# Reading mutations at a nanobody interface

Target, a heavy-metal-associated domain-containing protein from Cytophagales: MTLKAMAHGRYILNFKGIPPLPADDMKLIRSKTQLVDASRKTLLVEGNEETVMNELARKLPQWTVSKESCYTVPTTRPAVQKPPKS

Starting binder, a 125-residue nanobody (VHH): QVQLQESGGGLVQAGGSLRLSCAASGRTDLLFLTGWYRQAPGKEREFVATILFTDNPKYADSVKGRFTISRDNAKNTVYLQMNSLKPEDTAVYYCAAAYSYSRSRGRRPEFYEYWGQGTQVTVSS

Backbone model:
């Protein structure tokens, strides 16, 4: 156990199965974290690292768990312009 | 892919109650967030209440304690119980739904992908 495991941060939880997301899993995630964003099968949560990376990862075998802070990537690809939703 | 139909609006005296229903059809298994918005003449559409597909209702300060949002997953229906109605509650009430959730953006009407036609609520003094 490290001091890093006690840090409060943001994490990505991705459901490996087919929607809808299991209600019991969502209750557990909501009880242990703060939901920031969600889309389809991917959740962005805030929480304690030990709780998310160890406890939730063990209790939620149908989910993958990773840290959020590694996903800032500049894009240079030509855009296929899509209208905004709505 | 999702159609929303509101019902339950009408004319009511101040202090009275109404229950609005929002029935959803289509690909409802992917919905994260359903909410109620309202728009009075000459005003912007404003947030009233939202509910996550598991639960966790949220309310505008102006309606907290008077309105209750709930859901019946078996019927794919979200309800807004409106008690202690005031003339200021007079508006067209819209149901809205999204395939996503955002803590910071989920109160904005622009966040929602699907909208009903609206149901009029009129509260007389």

The site on the target includes the strand residues Gln34 to Ser39, Arg10, Leu43 and Glu46, the helical residues Met26, Lys27 and Arg30, and the loop residues Pro19, Pro20, Leu21 and Arg40.

Numbering is sequential along each chain and follows no antibody scheme. Below, residues belong to the binder unless marked as the target's. All structures and binding outcomes here are computed predictions, with no measurements behind them.

## p.Ser100Thr

Ser100, in CDR3, rests against target Ser39. What does p.Ser100Thr do to the predicted strength of the complex?

Result: It weakens it, so the start remains the running best. The candidate cannot be placed reliably on the target. Threonine's branch next to the backbone may suit this position poorly.

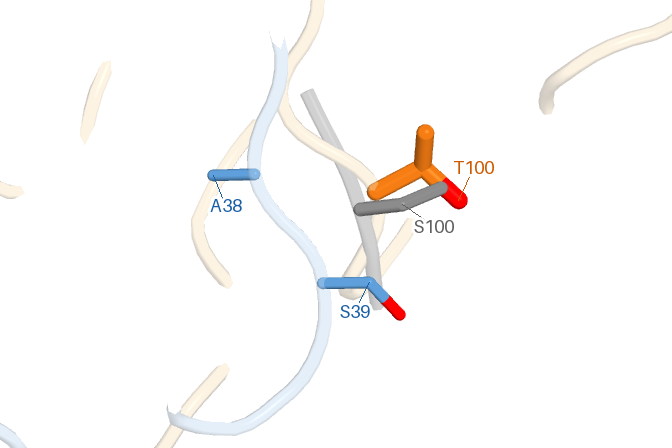
Mutation p.Ser100Thr is overlaid on the earlier pose, with the old side chain gray, the new one orange, and target Ala38 and Ser39 blue. In every panel, a dashed line is a polar contact in that particular model; the discussion ignores those that don't recur across predictions.

## p.Phe53Met + p.Lys58Asp + p.Gly106Arg

Phe53, in CDR2, touches target Leu21 and Met26, while Lys58 and Gly106 make no lasting contact. Should I expect p.Phe53Met + p.Lys58Asp + p.Gly106Arg to boost binding?

Result: Yes, a boost is predicted, and this becomes the running best. Met53 only grazes target Met26, and Asp58 and Arg106 find no steady partner. The contacts neither explain the gain nor single out a mutation.

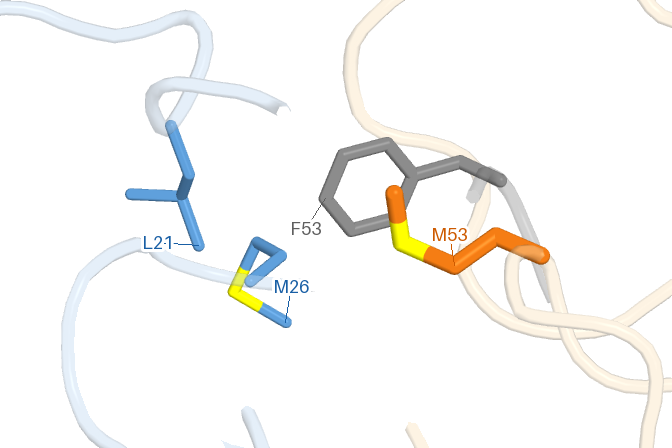
Mutation p.Phe53Met beside target Leu21 and Met26.

## p.Arg103Tyr

Arg103, in CDR3, lies against target Val36 and shares a backbone hydrogen bond with it. It also forms a salt bridge with target Glu46, near the like-charged target Arg10. Does predicted binding survive p.Arg103Tyr intact?

Result: Yes, about intact, but the mutation is not kept. Tyr103 preserves both interactions with target Val36, and Leu52 now meets target Leu35. Relief from repulsion may offset the lost salt bridge.

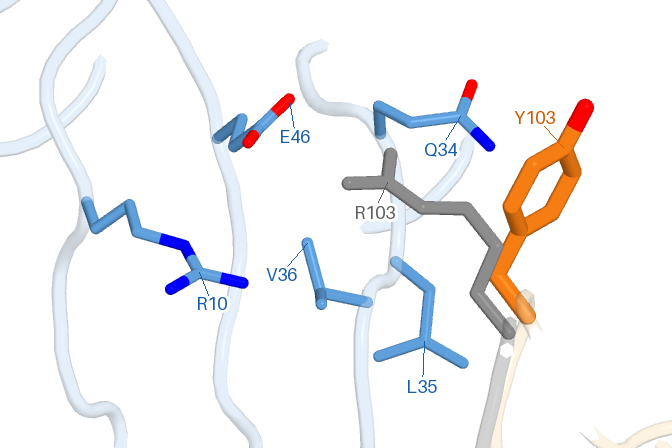
Mutation p.Arg103Tyr with target Arg10, Val36 and Glu46.

## p.Asn56Ile

In the running best, Asn56 of CDR2 only brushes target Arg30. Does p.Asn56Ile strengthen or weaken the modelled complex?

Result: It strengthens it and is carried forward. Ile56 settles against target Arg30, and Leu52 gains contact with target Leu35. A nonpolar side chain probably suits the hydrocarbon stem of the arginine.

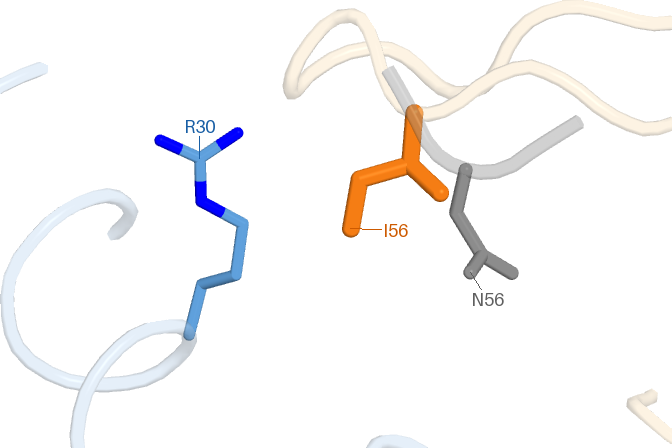
Mutation p.Asn56Ile next to target Arg30.

## p.Leu30Tyr + p.Ser100Pro + p.Tyr101Lys

Leu30, in CDR1, touches target Pro19, and Ser100 touches target Ser39. Tyr101 lies along target Leu35, Val36 and Asp37, with a backbone hydrogen bond to target Ala38. If p.Leu30Tyr + p.Ser100Pro + p.Tyr101Lys went into the binder, would the complex be more or less stable?

Result: Far less stable, by prediction, and the set is dropped. No dependable pose emerges. Losing the ring at 101 or constraining the backbone with proline could disturb pairing with the target strand, but neither effect is isolated.

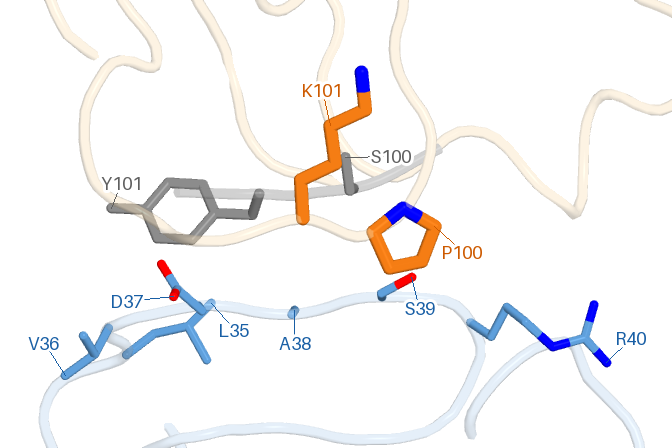
Mutations p.Tyr101Lys + p.Ser100Pro on the earlier pose, along target Leu35 to Arg40.

## p.Tyr101Ala + p.Ser102Pro + p.Arg103Glu

Tyr101 and Arg103 pair with the backbone of target Ala38 and Val36, while Ser102 hydrogen-bonds to target Asp37. Evaluate p.Tyr101Ala + p.Ser102Pro + p.Arg103Glu: better binder, worse binder, or equivalent?

Result: A far worse predicted binder, so the running best stands. Its placement is uncertain. Plausible causes include the missing ring, proline's rigid backbone and a negative charge facing target Glu46.

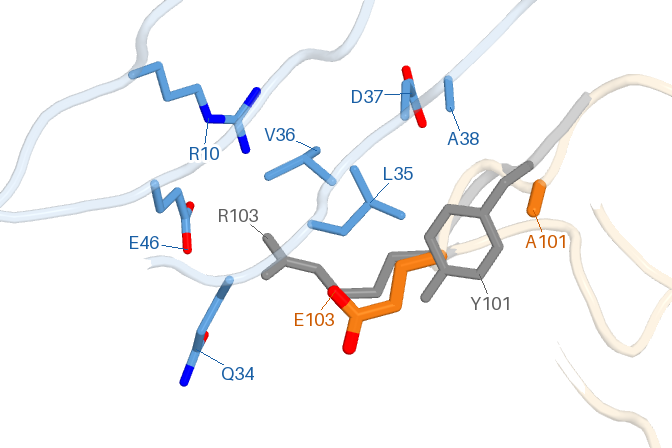
Mutations p.Arg103Glu + p.Tyr101Ala on the earlier pose, with target Arg10, Gln34 to Ala38, and Glu46.

## p.Met53Phe + p.Ile56Trp + p.Ser102Ala

Met53 now touches target Leu21, Ile56 leans on target Arg30, and Ser102 hydrogen-bonds to target Asp37. What does p.Met53Phe + p.Ile56Trp + p.Ser102Ala do to the computed strength of the complex?

Result: Nothing notable, and the set is not kept. Phe53 reaches target Leu21 and Met26, Trp56 stays on target Arg30, and Ala102 skims target Val36 and Asp37 without the hydrogen bond. The pose shifts, parting Phe32 from target Leu43 and Leu52 from target Leu35. Gains and losses may cancel.

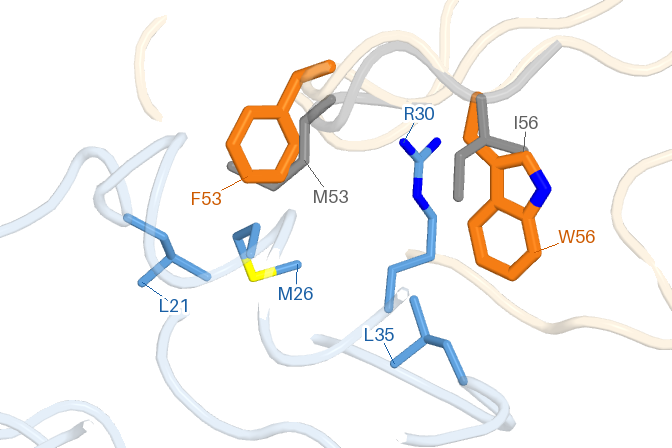
Mutations p.Met53Phe + p.Ile56Trp near target Leu21, Met26 and Arg30, with the old binder overlaid on the new pose.

## p.Tyr101Ile + p.Ser102Tyr + p.Arg103Asn

Tyr101, Ser102 and Arg103 run along target Leu35 to Ala38. Should I expect p.Tyr101Ile + p.Ser102Tyr + p.Arg103Asn to boost binding?

Result: No, expect a steep decline. The candidate has no convincing pose and is set aside. Backbone pairing remains chemically possible, which suggests that the side chains in this stretch also matter.

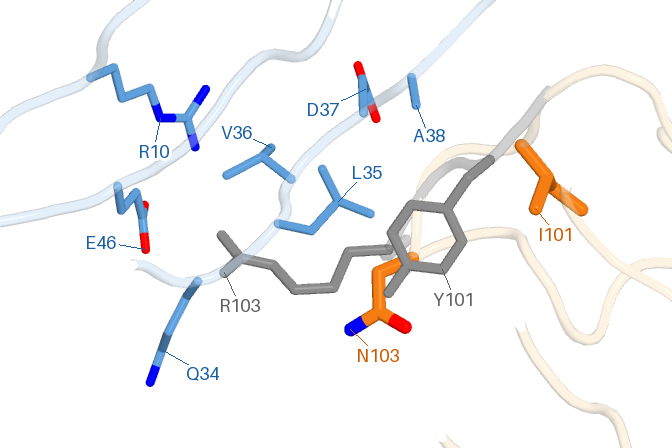
Mutations p.Arg103Asn + p.Tyr101Ile on the earlier pose, with target Arg10, Gln34 to Ala38, and Glu46.

## p.Asp29Ser

Asp29, in CDR1, sits against target Pro20. Does predicted binding survive p.Asp29Ser intact?

Result: No, it weakens, and Asp29 stays. Ser29 still touches target Pro20, but binder Arg27 now lies near target Arg40. The aspartate may help temper repulsion between these positive charges.

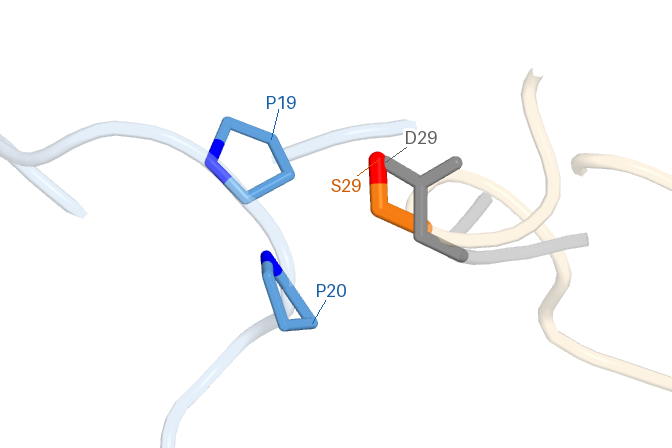
Mutation p.Asp29Ser beside target Pro19 and Pro20.

## p.Phe32Val

Phe32, in CDR1, nestles among target Leu21, Ala38, Ser39, Arg40 and Leu43. Does p.Phe32Val strengthen or weaken the modelled complex?

Result: It weakens it greatly, and Phe32 is retained. No trustworthy pose is found. Valine is probably too short to fill the space that the ring occupies between the target's loop and strands.

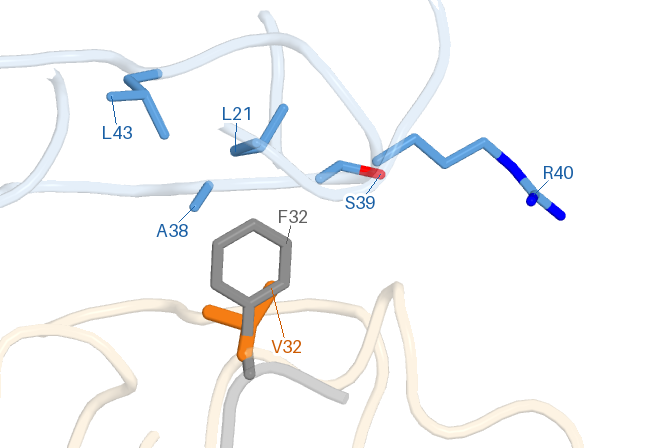
Mutation p.Phe32Val among target Leu21, Ala38, Ser39, Arg40 and Leu43.

## p.Leu30Asn + p.Ser100Asn + p.Arg103Gly

Leu30 contacts target Pro19, Ser100 contacts target Ser39, and Arg103 engages target Val36 and Glu46. If p.Leu30Asn + p.Ser100Asn + p.Arg103Gly went in, would the complex be more or less stable?

Result: Much less stable in the prediction, leaving the running best unchanged. The new contacts cannot be read with confidence. Glycine might loosen the paired strand and Asn30 might give up nonpolar packing, but their shares are unknown.

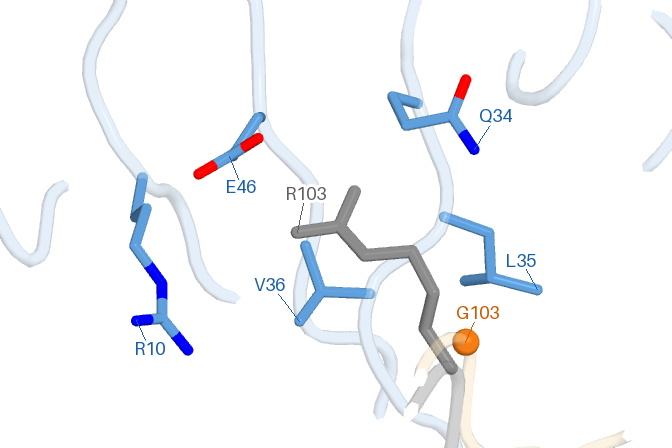
Mutation p.Arg103Gly with target Arg10, Val36 and Glu46.

## p.Leu52Asp

Leu52, in CDR2, rests on target Leu35. Evaluate p.Leu52Asp: better binder, worse binder, or equivalent?

Result: A far better predicted binder, and the new running best. Asp52 trades that nonpolar contact for a salt bridge with target Arg30. It likely complements Ile56, answering the arginine's charge while the isoleucine supplies packing.

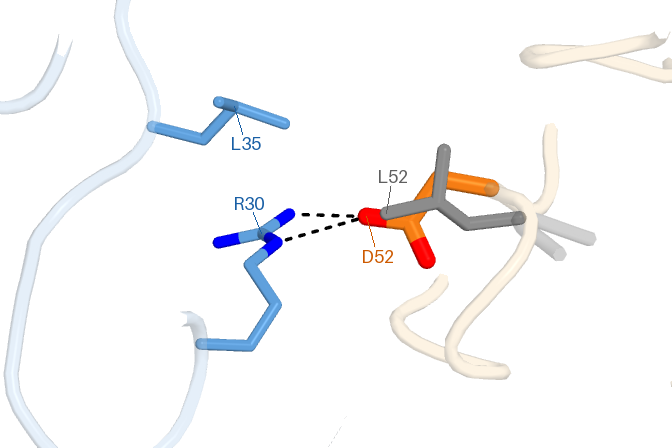
Mutation p.Leu52Asp near target Arg30 and Leu35.

## p.Ile56Asp

Ile56 lies against target Arg30. What does p.Ile56Asp do to the predicted strength of the complex?

Result: It weakens it, so Ile56 stays. The decline comes even though Asp56 touches and salt-bridges target Arg30, and Met53 gains target Leu21. With Asp52 already paired to that arginine, a second carboxylate may bring more repulsion and desolvation cost than attraction.

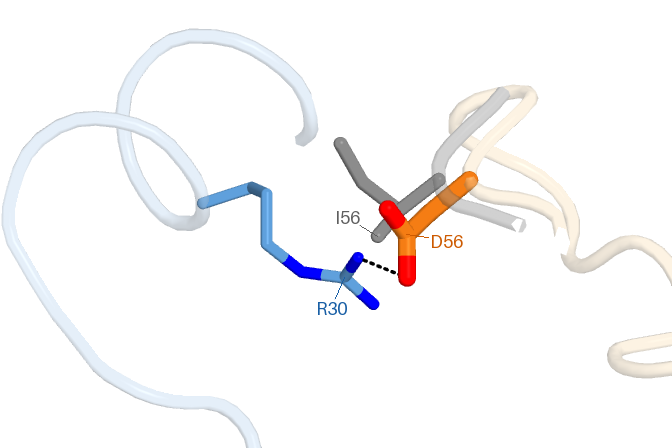
Mutation p.Ile56Asp next to target Arg30.

## p.Leu30Glu + p.Phe32Leu + p.Met53Phe

Leu30 touches target Pro19, Phe32 spans target Leu21, Ala38, Ser39 and Leu43, and Met53 meets target Met26. Should I expect p.Leu30Glu + p.Phe32Leu + p.Met53Phe to boost binding?

Result: No, a decline is predicted, and none is kept. Glu30 retains target Pro19 and Phe53 touches target Met26 and Leu35, but Leu32 reaches only target Ala38, and Asp29 leaves target Pro20. Thinner packing at 32 is a plausible cause, though it is not tested alone here.

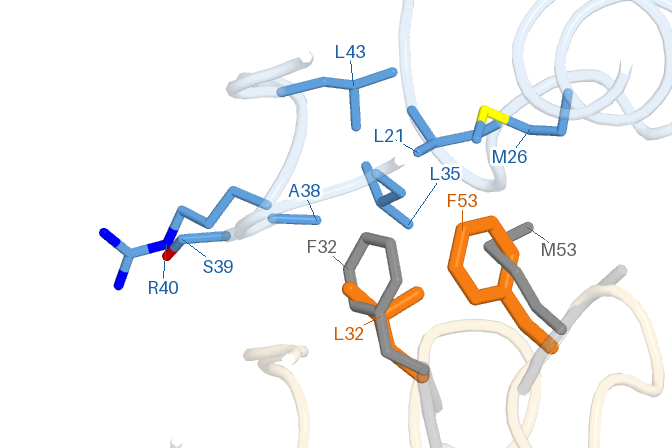
Mutations p.Phe32Leu + p.Met53Phe with target Leu21, Met26, Leu35, Ala38 and Leu43.

## p.Ser100Asn

Ser100 now makes only glancing contact with target Ala38 and Ser39. Does predicted binding survive p.Ser100Asn intact?

Result: Yes, roughly intact, though the running best keeps serine. Asn100 rests on target Ser39, Leu30 replaces Asp29 against target Pro20, and Phe32 exchanges target Leu21 and Ser39 for target Met26 and Leu35. This tolerance suggests that threonine's problem is shape more than size, although the two are tried in different backgrounds.

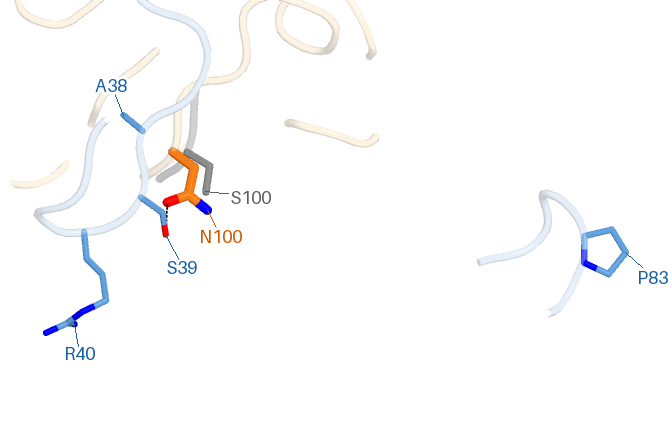
Mutation p.Ser100Asn beside target Ala38, Ser39, Arg40 and Pro83.

## p.Thr54Asp

Thr54, in CDR2, touches target Met26 and Arg30. Does p.Thr54Asp strengthen or weaken the modelled complex?

Result: It weakens it and is not adopted. Asp54 forms a salt bridge with target Arg30 but gives up threonine's packing, and Ile56 loses contact with that arginine. Again, an extra acid seems to cost more than it returns.

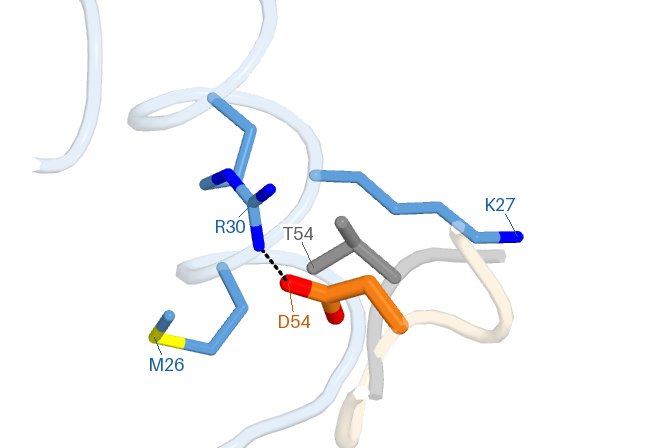
Mutation p.Thr54Asp with target Met26, Lys27 and Arg30.

## The overall best design

The best design carries p.Leu52Asp + p.Phe53Met + p.Asn56Ile + p.Lys58Asp + p.Gly106Arg and is predicted to bind far better than the start, with a confidently modelled interface.

Its sequence: QVQLQESGGGLVQAGGSLRLSCAASGRTDLLFLTGWYRQAPGKEREFVATIDMTDIPDYADSVKGRFTISRDNAKNTVYLQMNSLKPEDTAVYYCAAAYSYSRSRRRRPEFYEYWGQGTQVTVSS

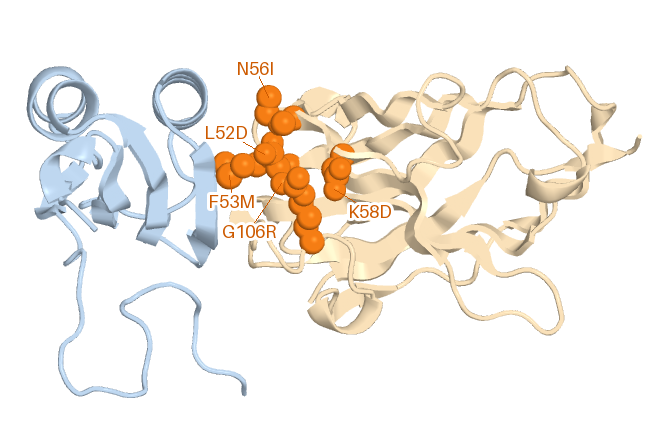
The whole final complex, with the target pale blue, the binder pale orange and side chains that differ from the start as orange spheres.

## What this target wants from a binder

Around target Arg30, the predictions favor one acidic partner, Asp52, supported by uncharged packing from Thr54 and Ile56. An additional aspartate at 54 or 56 is disfavored even though it makes a salt bridge. Met53 covers target Met26, but its own contribution is never separated from those of Asp58 and Arg106.

In CDR1, they favor the large aromatic Phe32 against target Leu21, Ala38 and Leu43, so smaller side chains there are best avoided. Aspartate is preferred to serine at 29, and Leu30 rests on target Pro19.

In CDR3, they favor a backbone that pairs with target Val36 and Ala38, with Tyr101 lying along the strand and a small residue at 102. Position 103 accepts arginine or tyrosine, and position 100 accepts serine or asparagine. The predictions argue against threonine at 100, and against rewriting several residues from 100 to 103 at once.